# Mutating an antibody Fv against an MmcQ/YjbR family DNA-binding protein

The target was an MmcQ/YjbR family DNA-binding protein from Alphaproteobacteria.

Target sequence: MAVEIARVKALIATLPAVSSAPHFHRTAYRTPRKTFATLDEAGNDLNLMFDPDHRDFFCAQVPDAFSPVPGGWGRMGATRCDLAVVDEATLLSALTAAHRLAAPRTRRGPDRRA

Starting Fv, numbered sequentially along each chain: VH: EVKLHQSGAELVNPGASVKISCKAPGYLSTSKLFEWVKQRPGHGLEWIGEINPKTGKTNYNEKFKDKATFTADTSSNTAYMQLSSLTSDDSAVYYCAKGNFRYWGQGTTVTVSS VL: DIELTQSPSSMYASLGERVTITCKASQDEVFFFNWFQQKPGKSPKTLIYHATKLADGVPSRFSGSGSGQDYSLIISSLEFEDMGIYYCLQRRIGTLTFGGGTKLELK

Every structure and effect described here was computed rather than measured.

## The rim of the interface

The first mutant carried light-chain p.Glu29Asp, in CDR-L1, where glutamate lay against target Arg100 and formed a salt bridge with it. It was predicted to bind far more weakly than the starting design, which remained the current lead. No reliable pose emerged. Aspartate kept the charge, so its shorter reach may have been responsible.

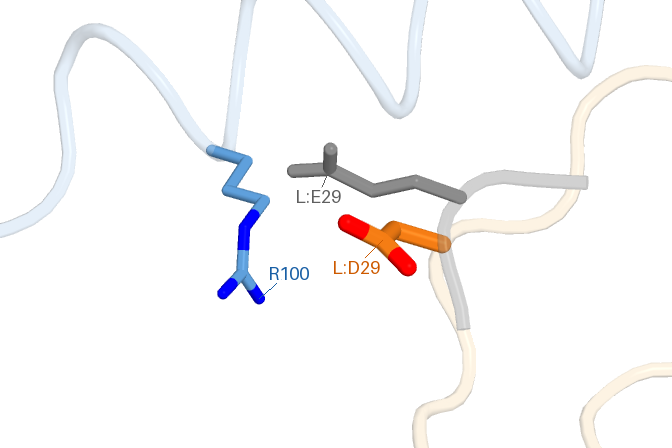
Light-chain p.Glu29Asp beside target Arg100, with the old side chain gray, the new one orange and target residues blue. Throughout, dashed lines are the polar contacts of just the one model drawn; the description keeps to bonds found in a majority of the models.

Heavy-chain p.Lys32Arg replaced a CDR-H1 lysine that grazed target Pro63. This mutant was expected to bind about as avidly as the current lead and was not kept. Arginine made no lasting contact, suggesting that the choice of basic side chain mattered little here.

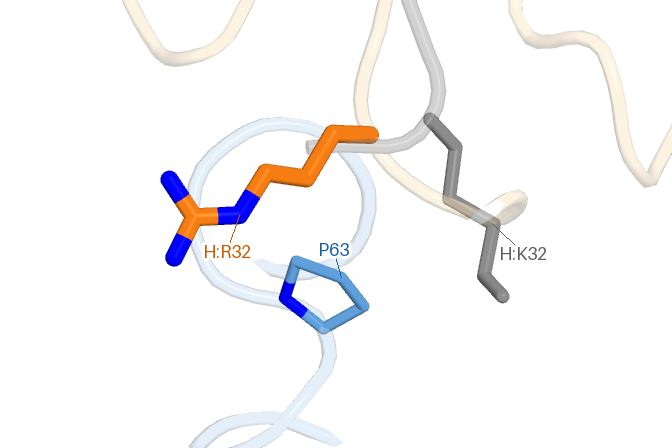
Heavy-chain p.Lys32Arg near target Pro63.

## The light-chain loops

Light-chain p.Phe32Leu/p.His50Tyr altered two loops. In CDR-L1, Phe32 had rested on target Phe57, Gln61, Val62 and Thr90; in CDR-L2, His50 had hydrogen-bonded to target Asp87. In the model, the pair decreased binding, and it was discarded. The pose was too uncertain to read, and the effects of the two mutations could not be separated.

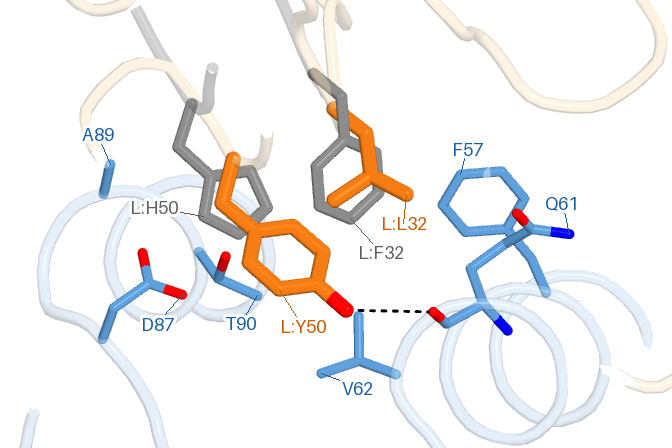
Light-chain p.Phe32Leu/p.His50Tyr with target Phe57, Gln61, Val62, Asp87, Ala89 and Thr90.

Light-chain p.Ile93Leu changed a CDR-L3 residue that packed against target His54 and Phe57. The mutant ranked about level with the current lead for predicted binding and was set aside. Leucine kept both contacts and reached target Asp53, while light-chain Phe32 gained target Phe58. Either aliphatic isomer apparently suited these rings.

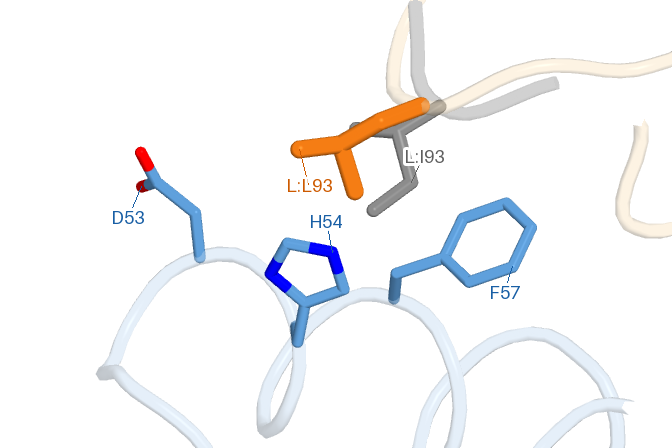
Light-chain p.Ile93Leu with target Asp53, His54 and Phe57.

Light-chain p.Ala51Thr enlarged a CDR-L2 residue that had no stable target contact. Recognition was predicted to improve, and the mutant became the current lead. Threonine just brushed target Ala89, and light-chain Phe32 picked up target Phe58. The added bulk may have settled the neighboring loops against the target, although the direct contact was slight.

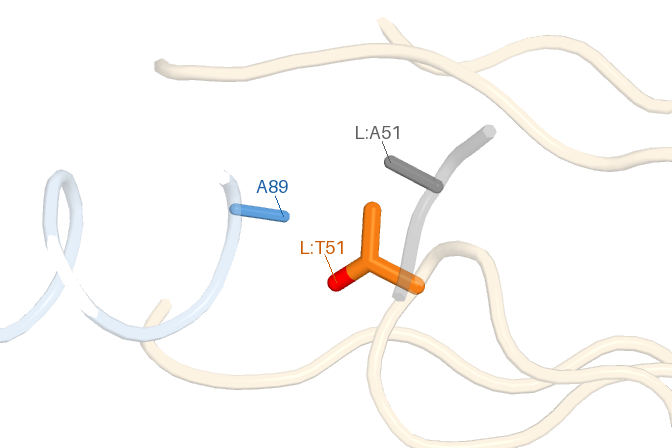
Light-chain p.Ala51Thr near target Ala89.

Light-chain p.Phe32Asn put an amide in place of the ring that now touched target Phe57, Phe58, Gln61, Val62 and Thr90. Its computed effect on binding was strongly unfavorable, so it was dropped. No dependable pose was found. A small polar side chain was probably a poor partner for this largely nonpolar patch.

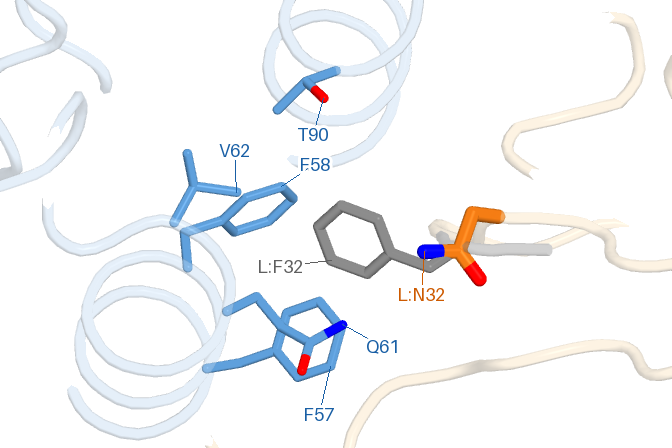
Light-chain p.Phe32Asn with target Phe57, Phe58, Gln61, Val62 and Thr90.

Light-chain p.Ile93Thr revisited the isoleucine lying on target His54 and Phe57. The mutant was predicted to bind more weakly than the current lead and was not retained. Threonine still touched both residues, and light-chain Phe31 gained target His54, but the smaller, more polar side chain presumably buried less hydrophobic surface.

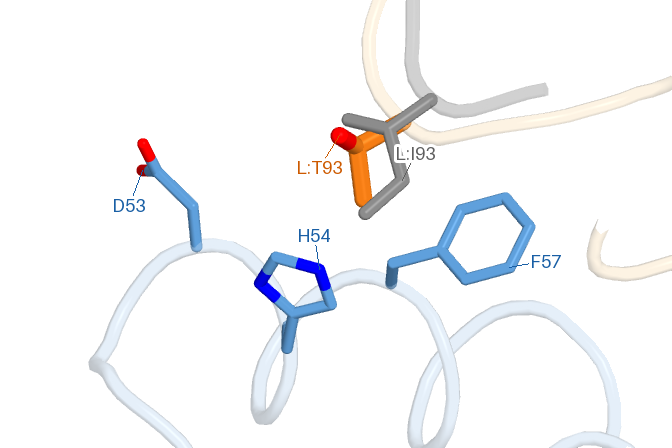
Light-chain p.Ile93Thr with target Asp53, His54 and Phe57.

Light-chain p.Phe32Thr/p.Arg91Thr replaced both the ring on the target's Phe57 patch and a CDR-L3 arginine that packed against target Phe57 and Gln61. This mutant was expected to bind far less avidly, and the current lead stood. The model could not place it with confidence. Shortening both side chains plausibly left those target residues uncovered, though neither mutation could be blamed alone.

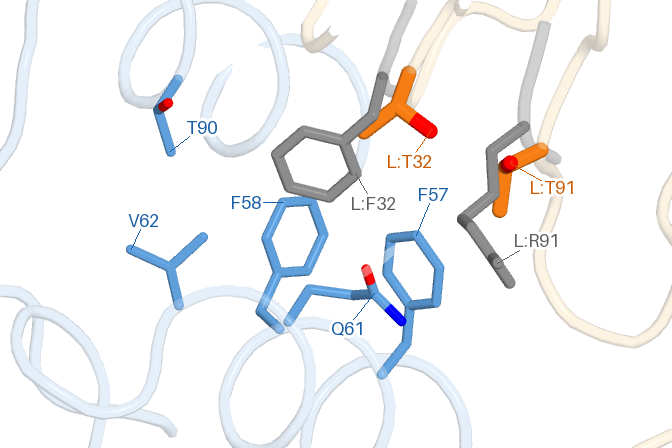
Light-chain p.Phe32Thr/p.Arg91Thr with target Phe57, Phe58, Gln61, Val62 and Thr90.

## The heavy-chain loops

Heavy-chain p.Asn100Ala trimmed a CDR-H3 asparagine that only skimmed target Gln61. According to the model, it increased binding, and it joined light-chain p.Ala51Thr in the current lead. Alanine made no consistent contact, while light-chain Phe31 gained target His54. A smaller side chain may have let the surfaces approach more easily.

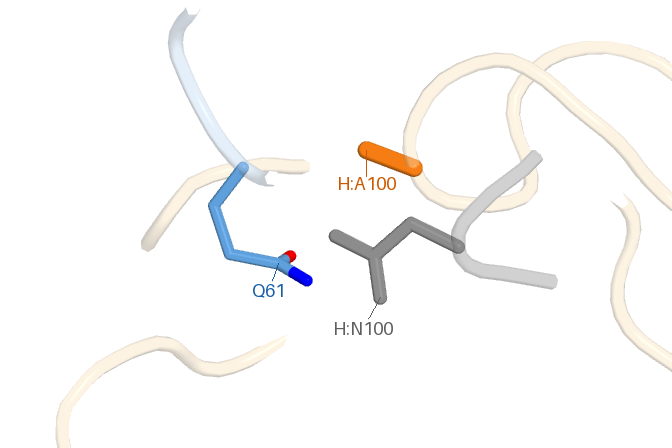
Heavy-chain p.Asn100Ala near target Gln61.

Heavy-chain p.Thr30Asn exchanged a CDR-H1 residue with no persistent target contact. Compared with the current lead, the mutant ranked about equally for predicted binding and was passed over. Asparagine also stayed clear of the target. Light-chain Arg91 lost a hydrogen bond to target Gln61, apparently at little cost.

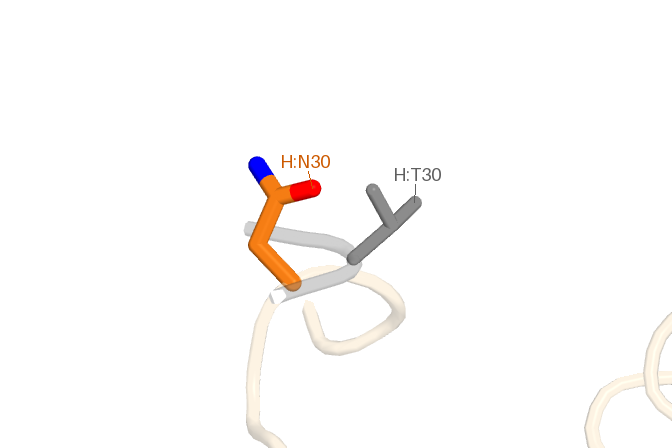
Heavy-chain p.Thr30Asn, with no target residue close enough to be drawn.

## The surface around target Phe57

Light-chain p.Phe31Leu replaced a CDR-L1 ring that packed against target His54, Phe57, Phe58 and Ala97, at a position with a backbone hydrogen bond to target Ser93. Recognition was predicted to improve, making this the current lead. Leucine kept only Phe57 and the hydrogen bond, while light-chain Ile93 gained target Asp53. Light-chain Glu29 lost its salt bridge to target Arg100, and light-chain Arg91 lost its contacts with target Gln61. These mostly diminished contacts did not explain the gain.

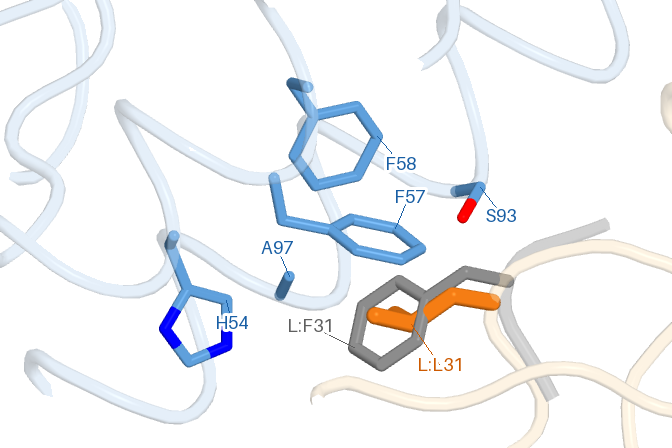
Light-chain p.Phe31Leu with target His54, Phe57, Phe58, Ser93 and Ala97.

Light-chain p.Leu31Ile/p.Ile93Phe changed that leucine on target Phe57 together with the isoleucine on target Asp53, His54 and Phe57. The computed effect on binding was strongly unfavorable, and neither mutation was kept. Both positions retained their partners and Ile31 added target Phe58, although light-chain Thr52 lost target Ala89. The contacts offered little explanation; branching near the backbone at 31 or extra bulk at 93 may have strained the fit.

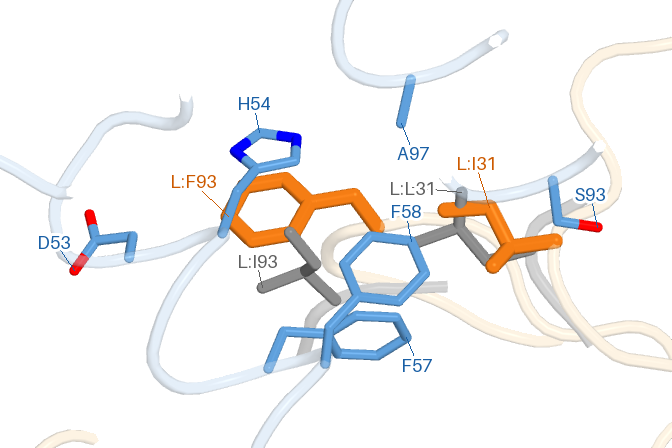
Light-chain p.Leu31Ile/p.Ile93Phe with target Asp53, His54, Phe57, Phe58, Ser93 and Ala97.

## The surface around target Gln61

Heavy-chain p.Ala100Val enlarged the CDR-H3 alanine, which by now lightly touched target Gln61. The mutant was predicted to bind more weakly than the current lead and was discarded. Valine did pack against Gln61, but since alanine outperformed both valine and asparagine, this position probably had little room to spare.

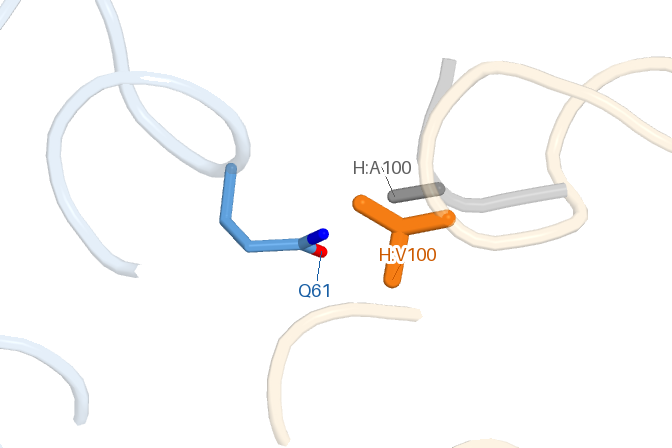
Heavy-chain p.Ala100Val beside target Gln61.

Light-chain p.Phe32Tyr added a hydroxyl to the ring contacting target Phe57, Phe58, Gln61, Val62 and Thr90. This mutant was expected to bind far less avidly and was rejected. The pose shifted, leaving tyrosine on Phe57 alone. Heavy-chain Leu33 and Lys57 gained target Ala60 and Asp56, respectively, and light-chain His50 reached target Ala89, but light-chain Thr52 and Lys53 lost target Ala89 and Asp87. The patch apparently could not accommodate the extra length and polarity.

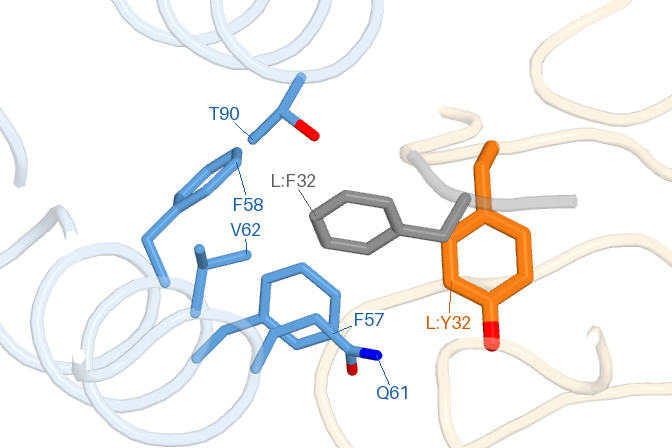
Light-chain p.Phe32Tyr with target Phe57, Phe58, Gln61, Val62 and Thr90.

The next mutant, heavy-chain p.Phe101Ser/light-chain p.Phe32Leu, replaced that same ring along with a CDR-H3 phenylalanine that had no regular target contact. In the model, the pair increased binding, and both mutations entered the current lead. Ser101 stayed off the target, while Leu32 packed against target Phe57, Gln61 and Val62. Light-chain Leu31 gained target Phe58, and light-chain Thr52 lost target Ala89. Leucine was evidently acceptable here, so its earlier setback may have reflected p.His50Tyr or the different background. Neither new mutation could be credited alone.

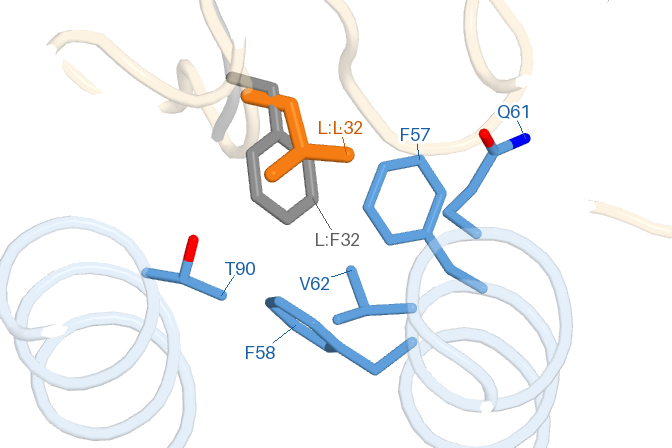
Light-chain p.Phe32Leu with target Phe57, Phe58, Gln61, Val62 and Thr90.

Heavy-chain p.Thr30Ser/light-chain p.Leu32Val shortened a threonine that grazed target Gln61 and Pro63 and the leucine on target Phe57, Gln61 and Val62. Against the current lead, it ranked far lower for predicted binding and was not kept. Ser30 made no stable contact, and Val32 scarcely reached Phe57. Light-chain His50 and Lys53 lost target Val62 and Asp87, although heavy-chain Ser31 gained target Pro63 and light-chain Glu29 gained target Arg100. Valine may have been too short, but its effect was not isolated.

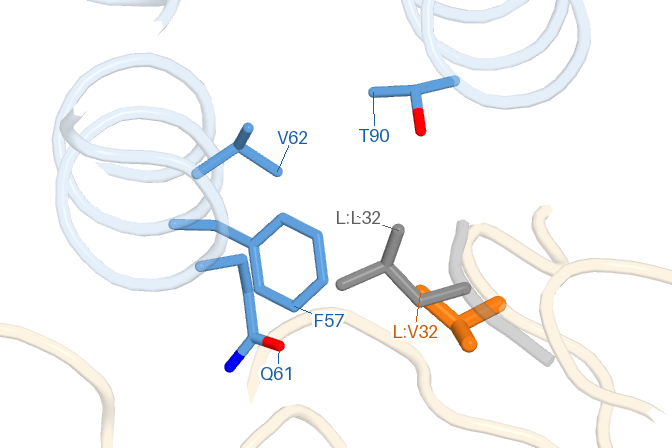
Light-chain p.Leu32Val with target Phe57, Gln61, Val62 and Thr90.

## The interface as a whole

The best design combined heavy-chain p.Asn100Ala/p.Phe101Ser with light-chain p.Phe31Leu/p.Phe32Leu/p.Ala51Thr. It had a confidently modelled interface and was predicted to bind far better than the starting Fv.

Final sequence: VH: EVKLHQSGAELVNPGASVKISCKAPGYLSTSKLFEWVKQRPGHGLEWIGEINPKTGKTNYNEKFKDKATFTADTSSNTAYMQLSSLTSDDSAVYYCAKGASRYWGQGTTVTVSS VL: DIELTQSPSSMYASLGERVTITCKASQDEVLLFNWFQQKPGKSPKTLIYHTTKLADGVPSRFSGSGSGQDYSLIISSLEFEDMGIYYCLQRRIGTLTFGGGTKLELK

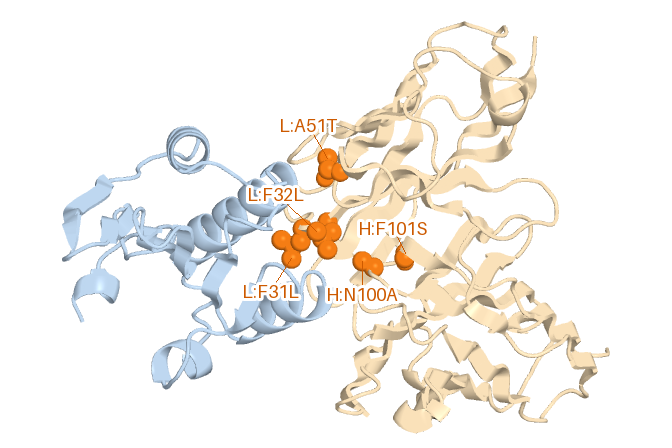
The final complex, with the target pale blue, the binder pale orange and side chains that differ from the start as orange spheres.

The predictions favored nonpolar cover for target Phe57 and its neighbors His54, Phe58, Gln61 and Val62. Light-chain positions 31, 32 and 93 supplied it, helped by light-chain Arg91. Leucine suited 31, leucine or phenylalanine suited 32, and isoleucine or leucine suited 93. Around this core, light-chain His50, Thr51 and Lys53 met target Val62, Ala89 and Asp87, respectively. Backbone hydrogen bonds linked light-chain Leu31 to target Ser93 and heavy-chain Ser31 to target Ala60, and heavy-chain Lys57 formed a salt bridge with target Asp56.

The predictions also favored a small residue at heavy-chain 100. They disfavored aspartate at light-chain 29, asparagine or tyrosine at light-chain 32, and threonine at light-chain 93. Valine or threonine at light-chain 32, and the light-chain Ile31/Phe93 combination, were suspect but appeared only in double mutants. Overall, the model seemed to reward side chains of the right size and polarity more than additional contacts.